# Fitting a nanobody to a charged and oily patch

How does a binder cover oily side chains when charged ones sit right beside them? Burying a hydrophobic surface is favorable, but taking water away from a charge is costly unless a partner replaces it. Our target, a DNA-binding protein from Nitrobacteraceae, poses this problem across a patch of helices and loops. All structures and binding outcomes here are computed, not measured.

The target sequence is: MDAATTPLNALPETLAGRLTLGAIARLDPETLLHEHEAAEVLLHSKRTLERWRSLGKGPKAKKIGARRVAYTVGAVLEFAGVAA

The starting nanobody is: EVQLQASGGGLVQAGGSLRLSCAASGRTDIISAMAWFRQAPGKEREFVTAISLISGKTSYTDSVKGRFTISRDNAKNTVYLEMNSLKPEDTAVYYCATLLGGGWRYVTRESEYDYWGQGTQVTVSS

Backbone model:
């Protein structure tokens, strides 16, 4: 069963409870997370991730529109030091 | 900007113990990890230990494993280094440093750390 095929489609029941590193480690590494989802996993605010990105830091972001970014599960796991 | 205040150093005989602390202030919301480095006279500064503020993961250089313990105060923004079974080779200035959104893979690399404390001297006599 592929419970999280499109994280940007906002399926809270599939990810009900807390988004954690352990939970996302089970997802396809190419699965996209909204910035607020990546922030929750990393135990920081969305504002912090935005600040990291402005400094050239944080997980590698993927541009998905003119002013929108997302993060792959793989990028978040690598940033945190968790093997996929 | 982040300011770091390291304290707790001193003179101790071999086999003794010390506890260092490092308090961070300023823009602490962007810190992802905190670390201790040390520099002995005439040597390059070297990684000692770090703790992730994301996962609680720790890393230690081999020469201190089992003797040193890094921990974080639950009030956050302060880390401690408990140093036990100290040896003369541990004599150095100990610096705390902060990693601002750097990946854990690079936690031992001095060049990845953005803000540094002024250091605290640890001297271990034989």

Numbering is sequential along each chain. The nanobody reaches the site with its binding loops, CDR1, CDR2 and CDR3. Each candidate is built on, and compared with, the best design so far, called the current lead.

## CDR1 and CDR3 around the aromatic patch

Binder D29 makes a backbone hydrogen bond to target T48, while binder G103 grazes target F79. Would D29E with G103P make the binder better? Probably yes: the predicted gain is large, and both substitutions enter the current lead.

E29 keeps the backbone bond, and P103 rests against the F79 ring. Proline may add hydrophobic contact while stiffening CDR3, though this pair alone cannot assign the credit.

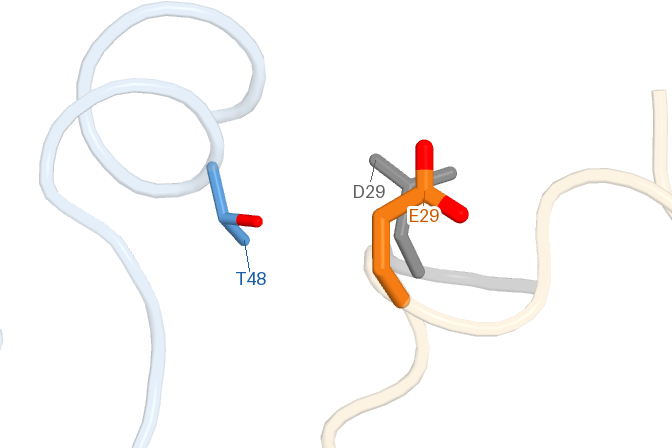
D29E is shown beside target T48, with the old side chain gray, the new one orange and the target blue. These views use one predicted model apiece and draw its polar contacts as dashes; the text counts only contacts that most of the models share.

Binder S32 nestles against target W52. Does S32I weaken binding? Yes, the prediction is far worse, and serine stays. The candidate has no reliable modelled pose, but a plausible explanation is that branched isoleucine needs more room than this spot offers.

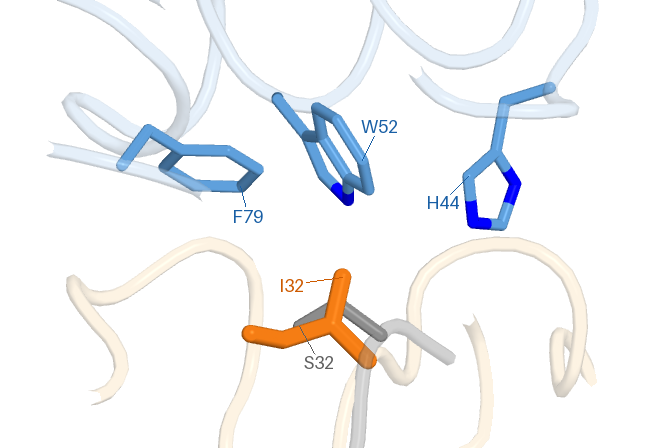
S32I is shown with target H44, W52 and F79.

The next candidate also changes the serine beside target W52, along with binder R105, which forms a salt bridge to target E78. What is the verdict on S32Q with R105H? It is predicted to be highly detrimental and is dropped.

Again, no dependable pose emerges. Glutamine may crowd the site, and short, mostly neutral histidine is a poor stand-in for arginine. Either could be responsible.

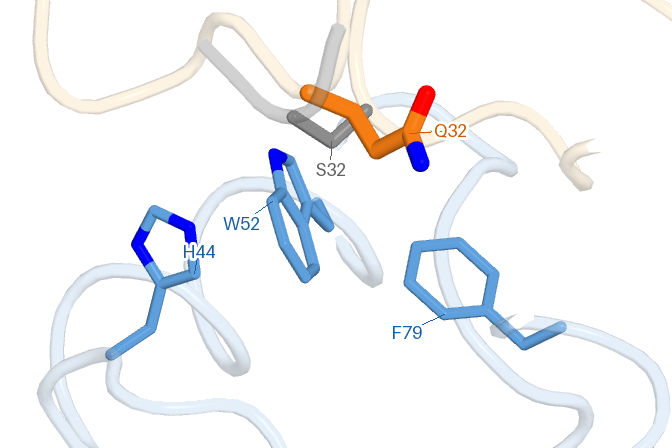
S32Q is shown with target H44, W52 and F79.

## CDR3 along the target's K57 loop

Binder L100 only brushes target W52 and K57. What should we expect from L100V? It is expected to enhance binding and joins the current lead.

V100 makes a backbone hydrogen bond to target K57, perhaps because a shorter side chain lets the loop settle. Elsewhere, binder I30 loses its packing against target R51, and binder R27 approaches the similarly positive target R47.

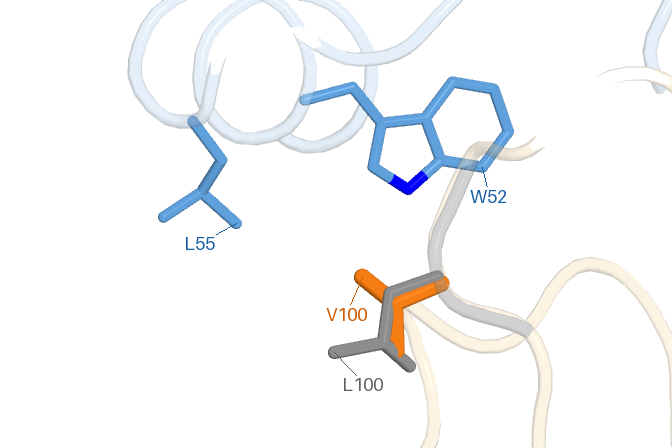
L100V is shown with target W52 and L55.

Binder G101 pairs backbone to backbone with target G58, while binder R105 bridges to target E78. Is a candidate carrying G101L and R105E worse than the current lead? Yes, it is predicted to be far worse, and neither substitution is kept.

With no trustworthy pose, the reasons are guesses: leucine could obstruct the close backbone approach, and glutamate could repel E78.

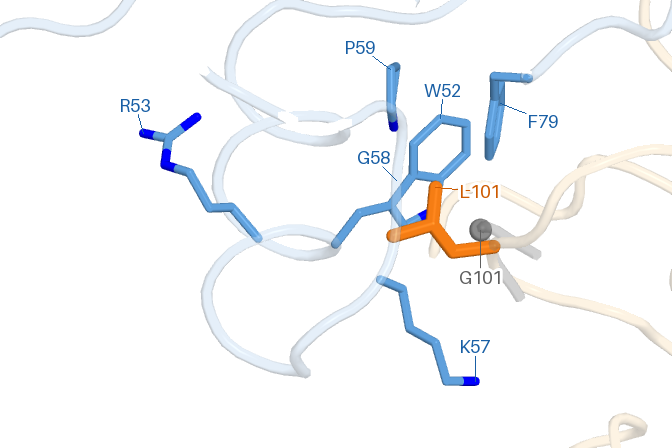
G101L, laid onto the earlier design's pose, is shown with target W52, K57, G58 and F79.

## The interface edges and the T48 helix

In CDR2, L53 lightly touches target L43. Would L53V make the binder better? Probably not; predicted binding looks unchanged, so leucine stays. Valine skims target L43 and H44, suggesting that this marginal contact accepts either hydrophobic side chain.

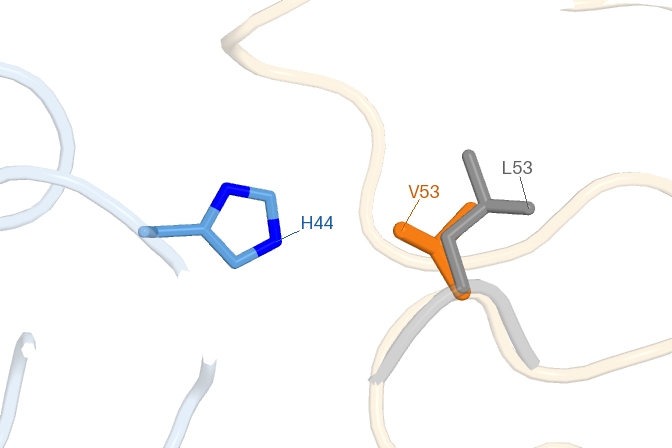
L53V is shown with target H44.

Binder E29 and I30 make backbone hydrogen bonds to target T48 and W52, respectively. Does E29I with I30L weaken binding? Yes, it is predicted to, and the pair is set aside.

The backbone bond from I29 goes to target H44, while L30 keeps the W52 bond and packs against target T48 and R51. Added packing may not compensate for removing an acid near a positive surface.

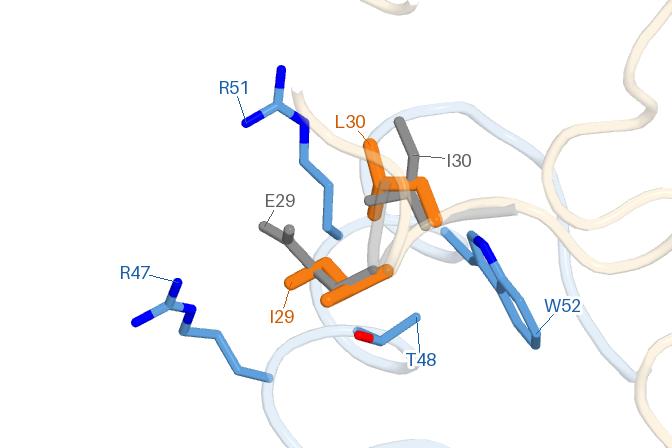
I30L and E29I are shown with target R47, T48, R51 and W52.

In CDR3, R109 has no lasting contact with the target. How does R109K fare? The computed effect is neutral, and arginine stays. Lysine finds no steady partner either, as seems reasonable for a charge-preserving swap away from the interface.

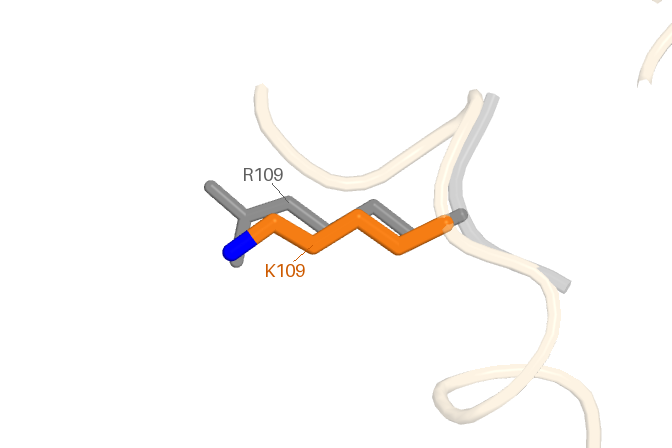
R109K is shown with no target residue close enough to draw.

Binder E29 has its backbone bond to target T48, and binder E112 just reaches target K57. What is the expected effect of E29D with E112A? Essentially none, so the current lead stands.

D29 makes backbone bonds to target H44 and T48, plus a further hydrogen bond to T48, while A112 remains peripheral. Since restoring aspartate appears harmless here, G103P may explain the earlier large gain, although E112A clouds the comparison.

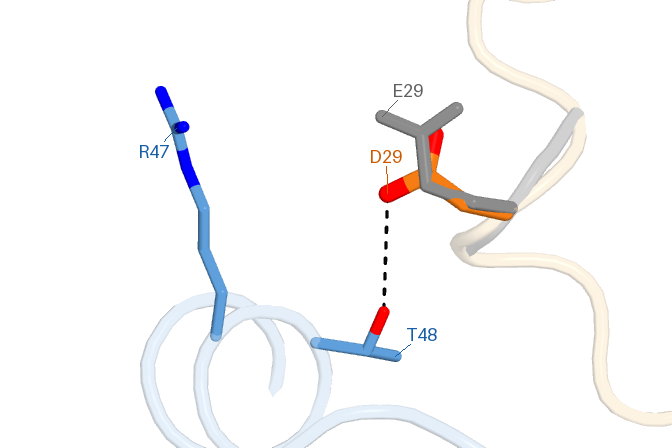
E29D is shown with target R47 and T48.

Binder I30 holds a backbone bond to target W52, and binder L53 grazes target L43. Is the candidate with I30D and L53V worse at binding? No, it is predicted to be better, and it becomes the current lead.

D30 keeps the W52 bond, packs against and hydrogen-bonds to target T48, and forms a salt bridge with target R51. Binder E29 now bridges to R51 too, although binder V100 loses its bond to target K57. V53 still touches only lightly. Because L53V alone looks neutral, the likely driver is aspartate, which suits the neighboring hydroxyl and positive charge.

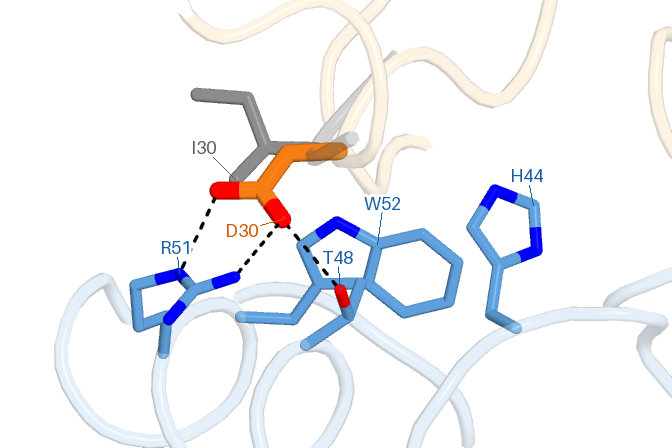
I30D is shown with target H44, T48, R51 and W52.

Both acids, binder E29 and D30, now pair with target R51. Would E29Y with D30Y improve the binder? Probably not; the prediction looks far worse, and the acids stay.

Y29 lies against target R47 and T48, and Y30 against target R51 and W52, but the salt bridges are gone. Aromatic bulk seems a poor replacement for complementary charge.

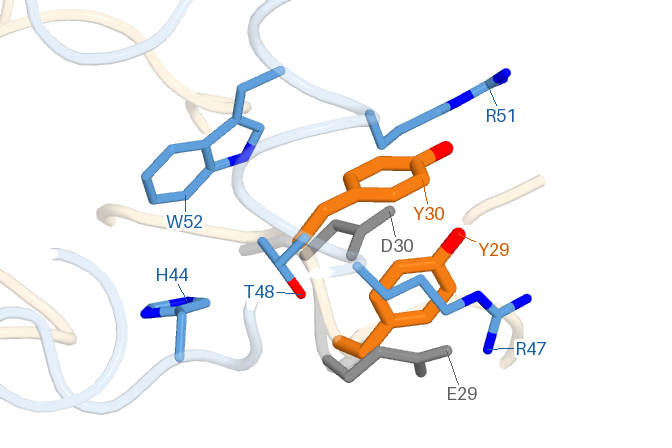
D30Y and E29Y are shown with target H44, R47, T48, R51 and W52.

## CDR2 and its neighboring loops

Binder V53 skims target L43 and H44, and binder G102 brushes target F79. Does V53S with G102R weaken binding? Yes, in the prediction it does, so neither is adopted.

S53 keeps the same faint contacts, whereas R102 presses against target K57. Repulsion between these positive side chains is a plausible cause, though the serine may contribute.

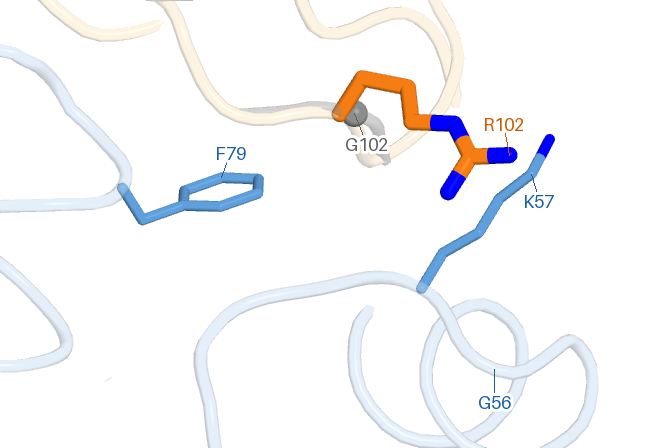
G102R is shown with target G56, K57 and F79.

Binder I54 sits against target L42, H44 and F79. What is the verdict on I54L? It is predicted to be detrimental, and isoleucine remains.

Leucine keeps L42 and F79 but trades H44 for target A80, and binder R27 stops packing against target R51. The two side chains are isomers, so shape probably matters here.

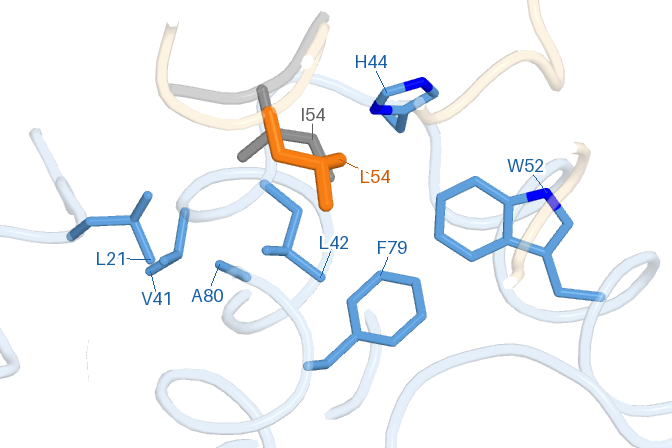
I54L is shown with target residues including L42, H44, F79 and A80.

## Around target R51, W52 and G58

Binder E29 bridges to target R51 and makes a backbone bond to target H44, while binder E112 grazes target K57. What should E29Y with E112F do? The pair is expected to diminish binding sharply and is discarded.

Y29 only skims target H44 and T48, and F112 has no stable contact. Losing the interactions at position 29 may be the main cost, but the substitutions are not separated.

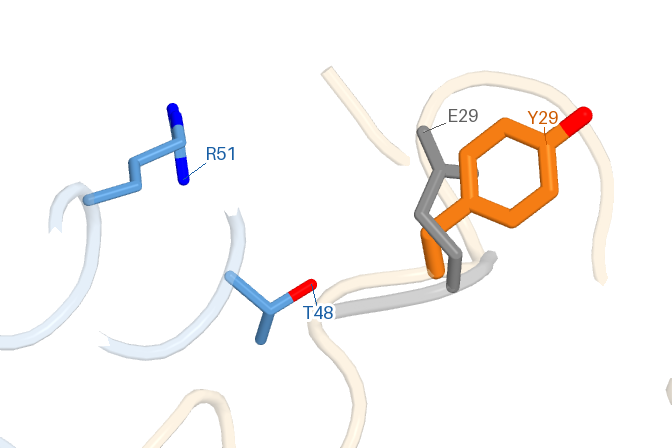
E29Y is shown with target T48 and R51.

Binder R27 leans on target R51 despite their like charges, and binder S32 meets target W52. Is the candidate with R27G and S32W worse than the current lead? Yes, its predicted binding is far worse, and it is dropped.

G27 loses contact, while W32 spreads across target L42, H44, W52, F79 and A80. Binder I54 loses its hold on F79, suggesting that tryptophan intrudes on existing packing. The glycine could also loosen CDR1.

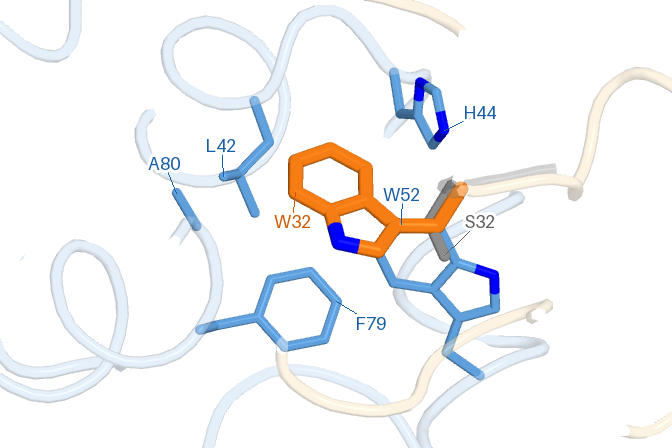
S32W is shown with target L42, H44, W52, F79 and A80.

Binder G101 bonds to the backbone of target G58, and binder G102 lightly touches target F79. Would G101D with G102S help? Probably not; the computed result is far worse, so both glycines stay.

No convincing pose is found. This stretch may need glycine's small size or the unusual backbone angles it allows.

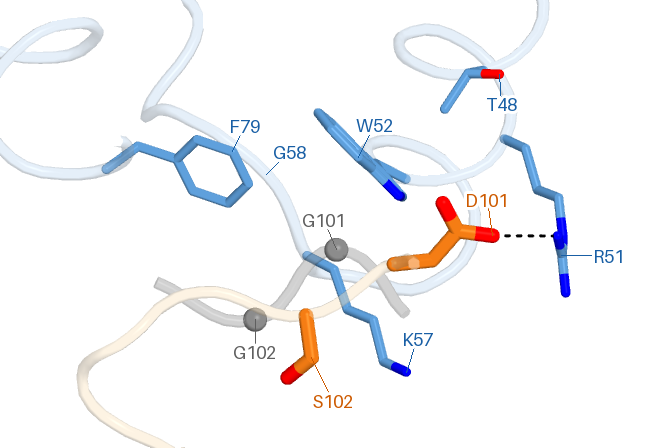
G101D and G102S are shown with target residues including W52, K57, G58 and F79.

Binder D30 engages target T48, R51 and W52. Does D30P weaken binding? Yes, the predicted loss is large, and aspartate stays.

Proline packs against T48 and W52 and keeps the W52 backbone bond, but loses the salt bridge and the T48 hydrogen bond. Binder E29 and I31 also lose their backbone bonds to target H44, suggesting that the rigid ring distorts CDR1.

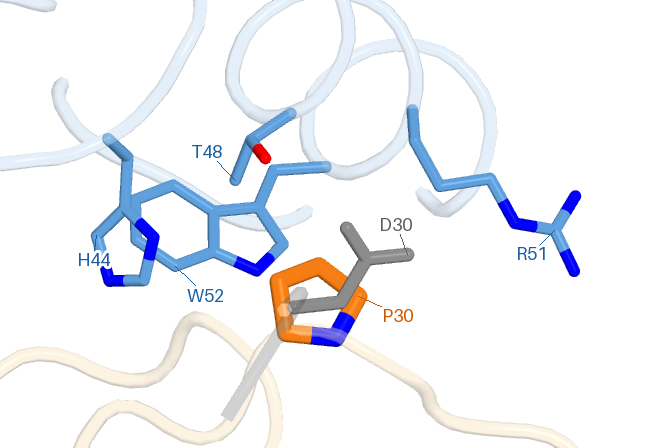
D30P is shown with target H44, T48, R51 and W52.

## The contacts flanking target H44

Binder I54 is still seated against target L42, H44 and F79. How does I54V fare? It is predicted to be neutral, leaving the current lead in place.

V54 packs against target L42 and A80, while binder V53 takes up contact with H44. Valine, like isoleucine, branches next to the backbone, which may explain why it is tolerated better than leucine.

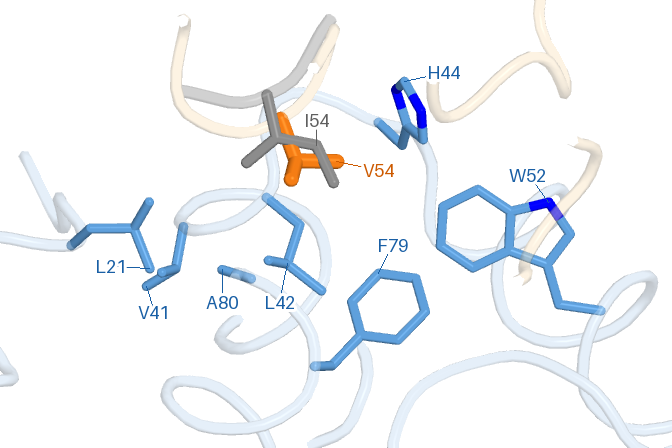
I54V is shown with target residues including L42, H44, F79 and A80.

Binder D30 offers a hydrogen bond to target T48 and a negative charge to target R51. What is the expected effect of D30N? It is expected to diminish binding and is not kept.

Asparagine preserves the bonds to target T48 and W52, but neither it nor binder E29 bridges to R51. Since its shape is so close to aspartate's, the result points to charge as an important ingredient.

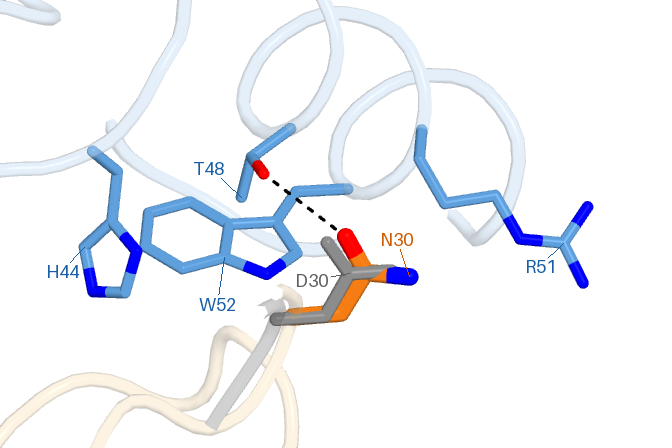
D30N is shown with target H44, T48, R51 and W52.

## The whole interface

The best design carries D29E, I30D, L53V, L100V and G103P. It is predicted to bind far better than the starting nanobody, with a confidently modelled interface.

Its sequence is: EVQLQASGGGLVQAGGSLRLSCAASGRTEDISAMAWFRQAPGKEREFVTAISVISGKTSYTDSVKGRFTISRDNAKNTVYLEMNSLKPEDTAVYYCATLVGGPWRYVTRESEYDYWGQGTQVTVSS

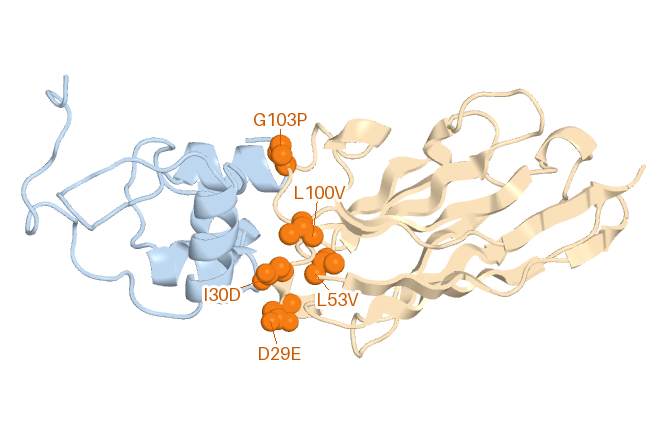
The final complex shows the target in pale blue, the binder in pale orange and the side chains that differ from the start as orange spheres.

In CDR1, the predictions favor negative charge facing target R51, especially aspartate at binder position 30, which also hydrogen-bonds to target T48. They favor an acid at binder position 29 and a small serine at 32, against target W52. In CDR2, position 54 does best with isoleucine or valine beside target L42.

In CDR3, the favored combination is valine at 100, glycines at 101 and 102, and proline at 103 against target F79. Binder R105 bridges to target E78, though its contribution is never isolated. Other modelled contacts go untested, including binder W104 with target F79 and G81, and binder D114 with target K57. Binder positions 53 and 109 tolerate conservative changes.

The predictions argue against bulk at binder position 32, leucine at 54 and loss of the charge at 30. Less directly, paired substitutions warn against aromatics in place of the CDR1 acids, side chains at 101, and positive charge beside target K57. This site appears to reward matched charge and a close fit more than extra contact surface.